User: The target is a putative SpoIIAA family protein from Gammaproteobacteria.

Target sequence: MAEAKAIRMPRRFDYSSSGDFNLAVTNALGESSHIVLDGEVLDYIDSAGIGLLVMAQKRAQSQQAKVSMINLKPAILEILQLANLQKIIDIR

Starting nanobody, numbered sequentially along the chain: QLQLVESGGGLVQAGGSMRLSCAASGTISGYVMGWHRQAPGKQRELVAKILGGFTIYDDSVKGRFTISRDNTKNTVYLQMNSLKVEDTAVYYCAATKKGGGTPDYWGQGTQVTVSS

Predicted structure:
Amino acid sequence: MAEAKAIRMPRRFDYSSSGDFNLAVTNALGESSHIVLDGEVLDYIDSAGIGLLVMAQKRAQSQQAKVSMINLKPAILEILQLANLQKIIDIR
Amino acid sequence: QLQLVESGGGLVQAGGSMRLSCAASGTISGYVMGWHRQAPGKQRELVAKILGGFTIYDDSVKGRFTISRDNTKNTVYLQMNSLKVEDTAVYYCAATKKGGGTPDYWGQGTQVTVSS
Repeated sequence: MAEAKAIRMPRRFDYSSSGDFNLAVTNALGESSHIVLDGEVLDYIDSAGIGLLVMAQKRAQSQQAKVSMINLKPAILEILQLANLQKIIDIR
Repeated sequence: QLQLVESGGGLVQAGGSMRLSCAASGTISGYVMGWHRQAPGKQRELVAKILGGFTIYDDSVKGRFTISRDNTKNTVYLQMNSLKVEDTAVYYCAATKKGGGTPDYWGQGTQVTVSS
């Protein structure tokens, strides 16, 4: 039975992450309708990284899947909330 | 042609830890590397994949298993902590060409047995 698939985010999430991140999302969507982004080790994100998250949610939604995030460090959570990401991605 | 050889399996008590290794015969940069397992009477299932700086885990192992790689040795590892009896399986290393859906190469497997 298919279960939610967790993608463990890297320490730095920026433009250089784009190719590998997009591939990771594609792989996870091939196996599940619920993608969980695990931010346990994520220490840095910039505007390019935020854009990648927005696009991942749009890709998931187009396939009737969803993206959620867990284990965000407080500093990262604050950045994402300032960008209003909680309005489109389920952040726990 | 890429050849994959797993090692590190064996018997371990529940709650214990074990690290599996997968040595590749050549450069793995063109592949998504992963671990699969096959428990008795079940189909082979994905455990973890590593794609650049991203790792993907089956939900049943997240928080307990960690996939990693050593670029200087063309080797991929699976660190398994807090092992449960249901983790008992033959573990296979796999390589998938980027953009592909199913693994192109498999190792021969290493047995992991978790006893209560």

Expert: All structures and binding outcomes here are computed predictions, and none comes from an assay.

User: What does the binder mutation F54Y do in CDR2?

Expert: The starting design has no reliable placement on the target, so Phe54 has no assignable contacts. Tyrosine comes out behind in the prediction, and the placement stays uncertain.

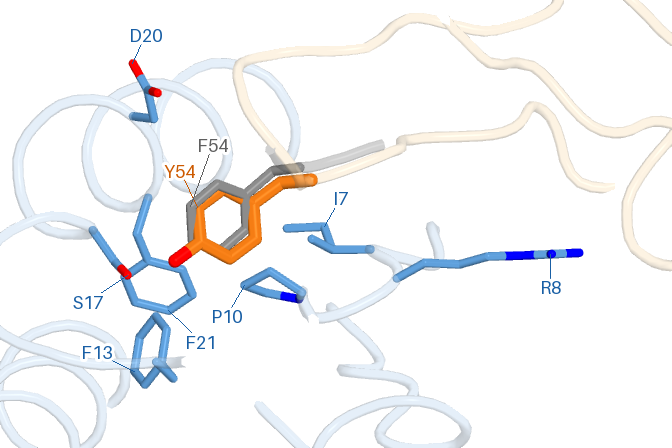
F54Y near target Ile7, Phe13 and Phe21, with the old side chain gray, the new one orange and target residues blue. In every panel, a dashed line is a polar contact in that particular model; a bond that most other predictions lack is treated as absent in the text.

User: What about G52S, in the same loop?

Expert: Gly52 has no known partner either. Serine is predicted to be harmless, but leaves the binding mode unresolved.

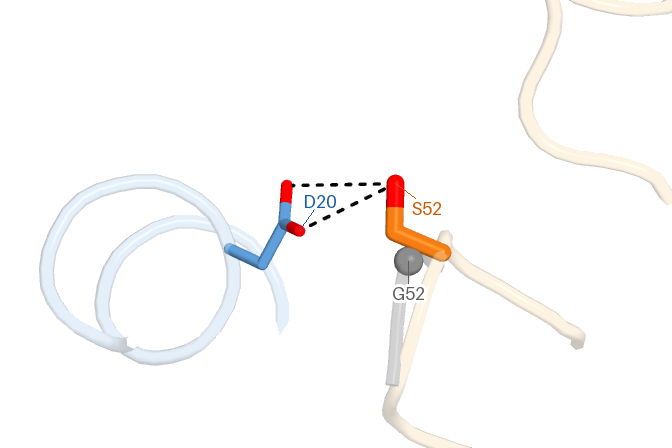
G52S beside target Asp20.

User: And K49G, F54I and D58E together?

Expert: These CDR2 mutations are expected to hurt as a group. With no trustworthy complex before or after, none can be singled out.

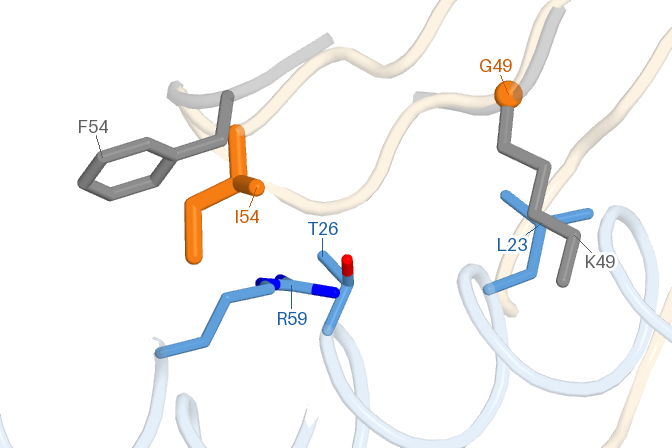
F54I and K49G near target Leu23, Thr26 and Arg59, with the old binder laid onto the new pose.

User: How does F54W fare?

Expert: The larger ring is inferior by the score, and the nanobody still has no definite site.

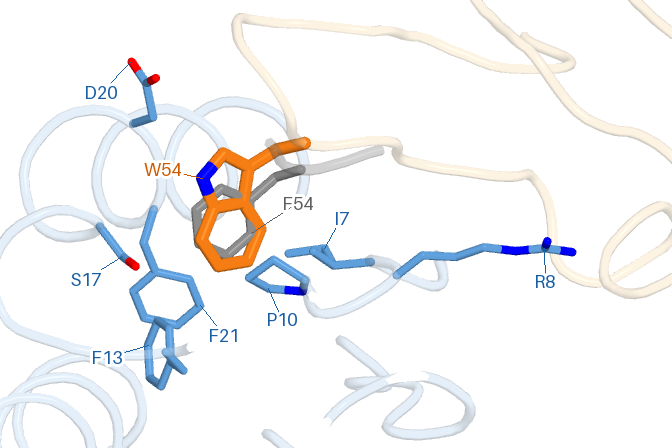
F54W near target Pro10, Phe13 and Phe21.

User: And F54L?

Expert: Trading the ring for a branched aliphatic chain comes out behind in the prediction. The geometry is too uncertain to say why.

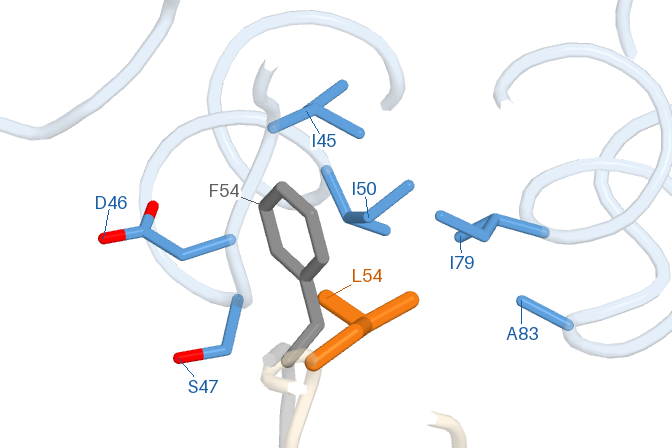
F54L near target Ile45, Ile50 and Ile79, with the old binder laid onto the new pose.

User: What does F54M do?

Expert: Flexible methionine is predicted to be harmful, again without a dependable pose. Hydrophobicity alone seems not to substitute for phenylalanine, and the starting design remains the incumbent.

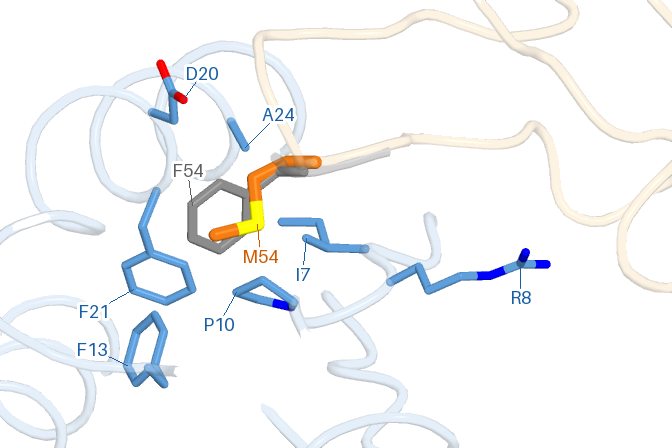
F54M near target Ile7, Phe21 and Ala24.

User: What about L51I, also in CDR2?

Expert: Leu51 has no contacts that can be trusted. Its isomer comes out far ahead in the prediction, and this design becomes the incumbent. The complex is now well defined, with Ile51 resting against Asp20, Leu23, Ala24 and Asn27 on a target helix. Isoleucine branches closer to the backbone, which may fit that surface better or steady the loop.

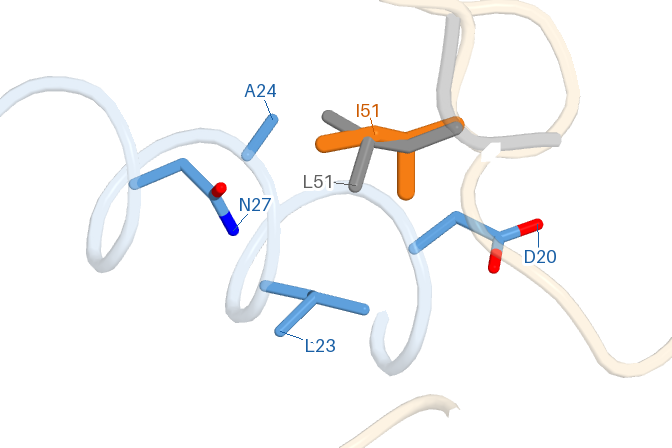
L51I with target Asp20, Leu23, Ala24 and Asn27.

User: From there, what does I51H do?

Expert: It replaces the isoleucine lying on those four helix residues, and is predicted to destabilize the complex greatly. The defined pose disappears, probably because a flat, polar ring is a poor match for target Leu23 and Ala24.

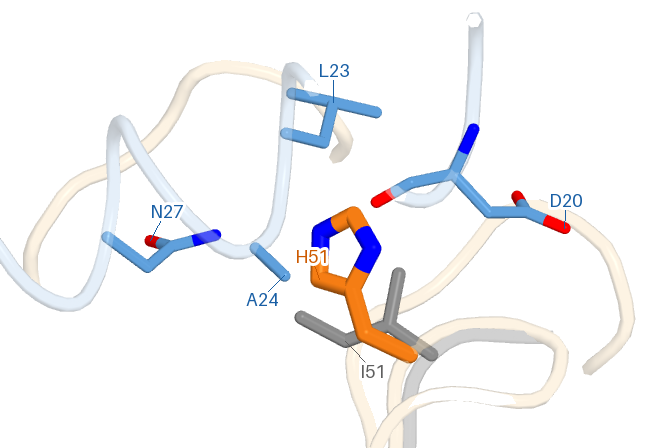
I51H with target Asp20, Leu23, Ala24 and Asn27.

User: And I51S with I56Y and K98Y?

Expert: Ile51 covers the helix patch, while Ile56 in CDR2 touches target Lys5, Ile7 and Ala24. Lys98 in CDR3 forms a salt bridge with target Asp20 and leans on Leu23. The design is far inferior by the score and cannot be placed reliably. Lost packing and charge pairing may both contribute.

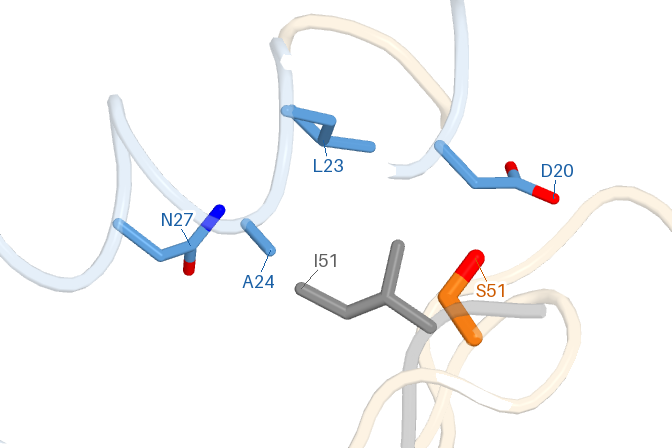
I51S near target Leu23 and Ala24, with the variant laid onto the earlier design's pose.

User: How about Y57V in CDR2?

Expert: Tyr57 only grazes target Lys5 and Ala6. Valine is expected to help and joins Ile51 in the incumbent. It merely brushes Lys5, so the contacts do not explain the gain.

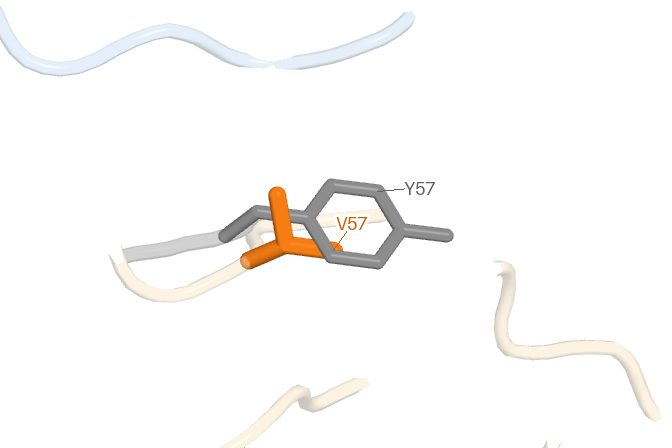
Y57V, with no target residue close enough to draw.

User: What happens with T55Y?

Expert: Thr55 in CDR2 makes a backbone-to-backbone hydrogen bond with Arg8 on a target strand. The mutation is predicted to be very harmful. Tyr55 keeps that bond and adds packing and another hydrogen bond to Arg8, so the cost is not evident from its contacts.

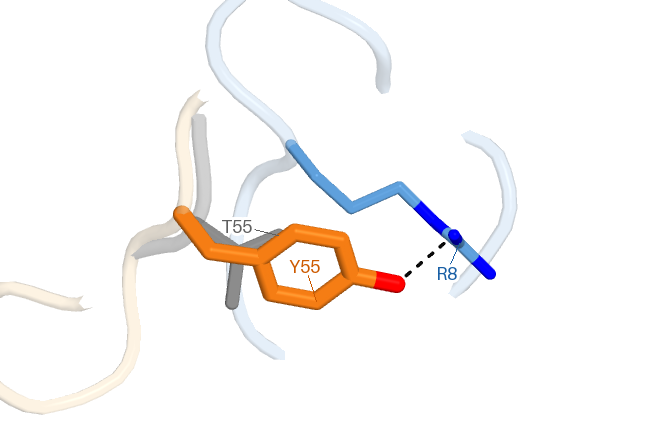
T55Y beside target Arg8.

User: What does F54W do in this background?

Expert: Phe54 now nestles among target Ile7, Met9, Pro10, Phe13, Ser17, Asp20, Phe21 and Ala24. Tryptophan comes out far behind in the prediction. It reaches all of these except Ala24, and neighboring contacts shift, with binder Ile51 losing target Asp20. The largely hydrophobic pocket appears to fit a phenyl ring better than a bulkier indole.

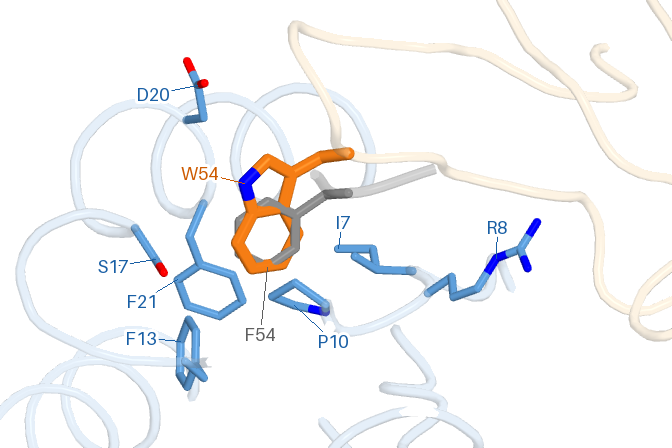
F54W among target Ile7, Pro10, Phe13 and Phe21.

User: And K98V?

Expert: Lys98 pairs with target Asp20 and lies against Leu23. Valine is expected to hurt badly. It retains the Leu23 contact but cannot form the salt bridge, suggesting that the charge matters in this incumbent.

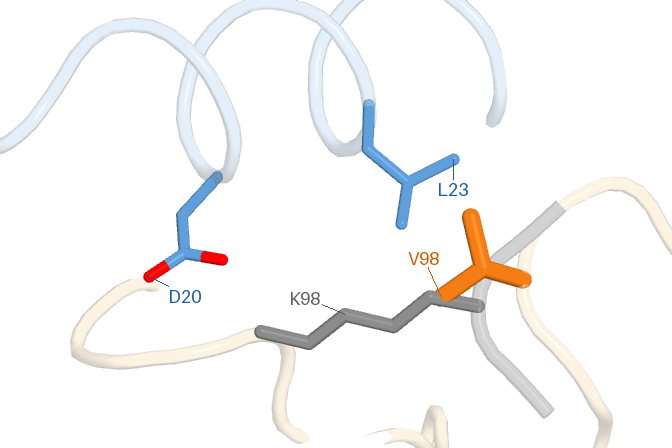
K98V with target Asp20 and Leu23.

User: What about V32D in CDR1?

Expert: Val32 just skims target Leu23. Aspartate comes out about level in the prediction and is not kept. Some contacts rearrange elsewhere, but Asp32 stays equally peripheral, which may be why a charge is tolerated.

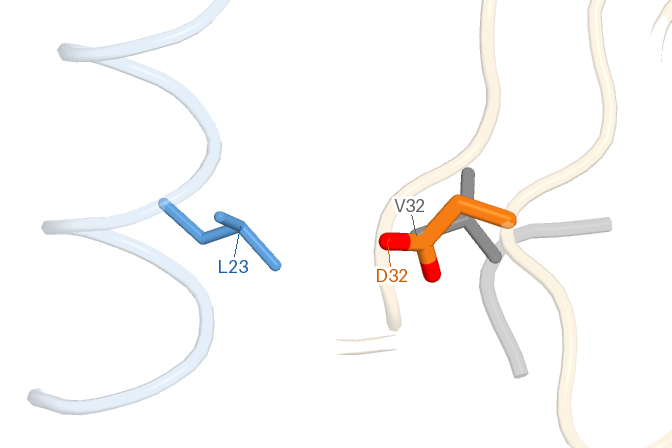
V32D beside target Leu23.

User: Suppose V32D comes with T55E and V57Y?

Expert: Val32 and Val57 lightly touch target Leu23 and Lys5, respectively, and Thr55 holds the Arg8 backbone. The combination is predicted to be harmless, and the incumbent stands. Glu55 adds a salt bridge to target Arg8, and Tyr57 bonds backbone to backbone with Ala6. These gains may be offset as binder Ile56 leaves target Lys5 and Ile7, and binder Asp58 nears the like-charged target Glu3.

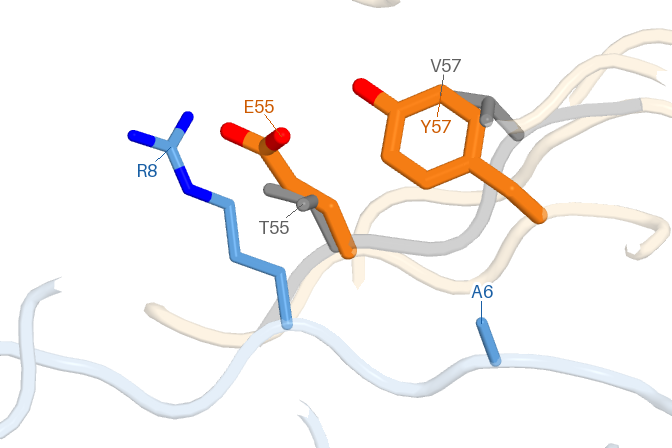
T55E and V57Y with target Ala6 and Arg8.

User: How does G53P fare?

Expert: Gly53 in CDR2 makes only glancing contact with target Arg8, Met9 and Pro10. Proline is roughly equal by the score and is not carried forward. It settles against target Pro10 and Asp20, so there seems to be room but little to gain.

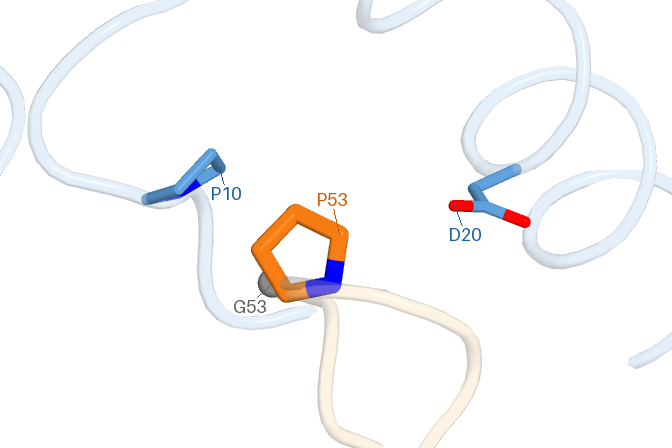
G53P with target Pro10 and Asp20.

User: What about V32D, V57Y and G101V?

Expert: Both valines sit at the fringe of the interface, and Gly101 in CDR3 has no consistent partner. Together the mutations are predicted to stabilize the complex, and all three enter the incumbent. Tyr57 forms a backbone hydrogen bond with target Ala6, Val101 brushes Leu23, Thr26 and Asn27, and Asp32 remains marginal. Binder Leu46 and Asp58 gain packing against target Glu31 and Lys5, respectively, while binder Lys98 loses its salt bridge. The nanobody may be seated a little differently, but no design isolates the mutation responsible.

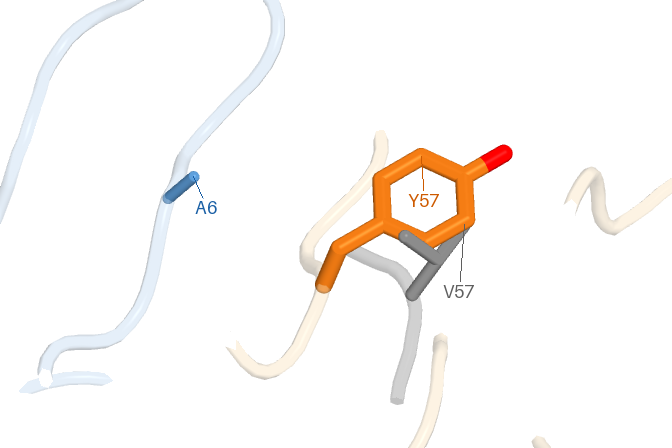
V57Y beside target Ala6.

User: And I51Y, G53M and D58V?

Expert: Ile51 sits on its helix patch, and Gly53 skims target Arg8, Pro10 and Asp20. Asp58 forms a salt bridge with target Lys5, close to Glu3. This design is predicted to destabilize the complex severely. Tyr51 keeps the patch and hydrogen bonds to target Asn27, but binder Lys49 loses its own bond to that residue. Met53 meets target Pro10, and Val58 gives up the salt bridge. Crowding at the helix and the lost charge pair are both plausible causes.

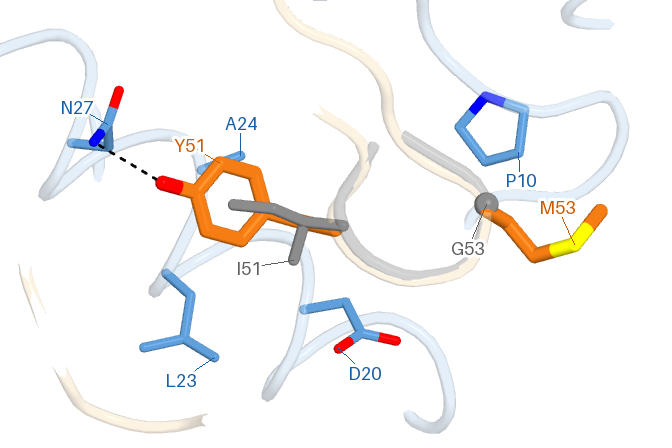
I51Y and G53M with target Pro10, Asp20, Leu23, Ala24 and Asn27.

User: What do D32S, F54L and G99V do?

Expert: Phe54 fills the pocket, while Asp32 and the CDR3 residue Gly99 hardly reach target Leu23. The set is expected to hurt. Ser32 has no lasting contact, Val99 stays marginal, and Leu54 retains only target Pro10, Asp20 and Phe21. An underfilled pocket is a likely reason, though the other mutations may contribute.

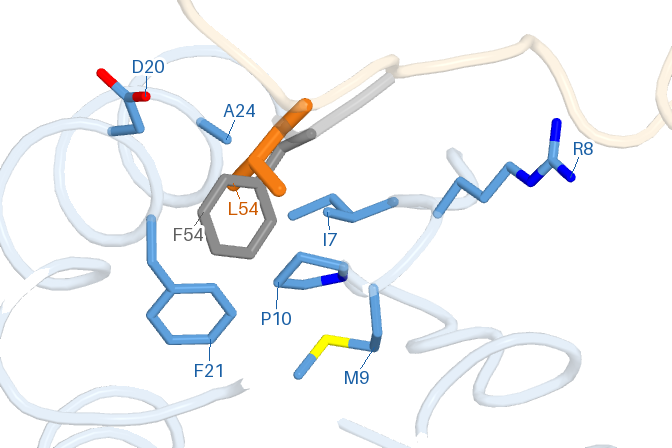
F54L among target Ile7, Met9, Pro10, Asp20 and Phe21.

User: Which design is best overall?

Expert: The incumbent carrying V32D, L51I and G101V, with position 57 back at its original tyrosine, comes out far ahead of the start in the prediction and has a confidently modelled interface.

Final sequence: QLQLVESGGGLVQAGGSMRLSCAASGTISGYDMGWHRQAPGKQRELVAKIIGGFTIYDDSVKGRFTISRDNTKNTVYLQMNSLKVEDTAVYYCAATKKGGVTPDYWGQGTQVTVSS

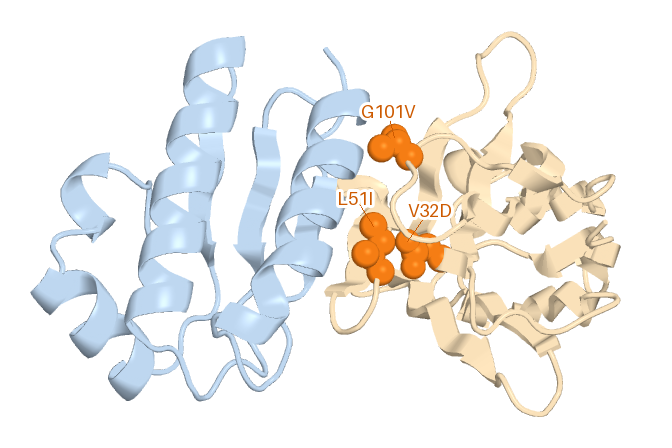
The whole final complex, with the target pale blue, the binder pale orange and side chains that differ from the start as orange spheres.

User: What does this target want from a binder?

Expert: The predictions favor an interface carried by CDR2. Position 54 calls for phenylalanine in the pocket lined by target Ile7, Met9, Pro10, Phe13 and Phe21. Position 51 calls for compact, beta-branched isoleucine against the helix from Asp20 to Asn27, with binder Ile56 packing alongside and Lys49 hydrogen bonding to target Asn27.

Along the target's strand and adjoining loop, binder Thr55, Tyr57 and Asp59 pair their backbones with Arg8, Ala6 and Ala4, respectively. Salt bridges join binder Asp58 to target Lys5 and binder Lys62 to target Asp38. Lysine is favored over valine at binder position 98, although its bridge to Asp20 is absent from the final model.

The predictions argue against leucine or histidine at binder position 51, tyrosine at 55, and larger rings or aliphatic chains at 54. They leave more latitude at 32 and 53, and added contacts alone do not ensure better predicted binding.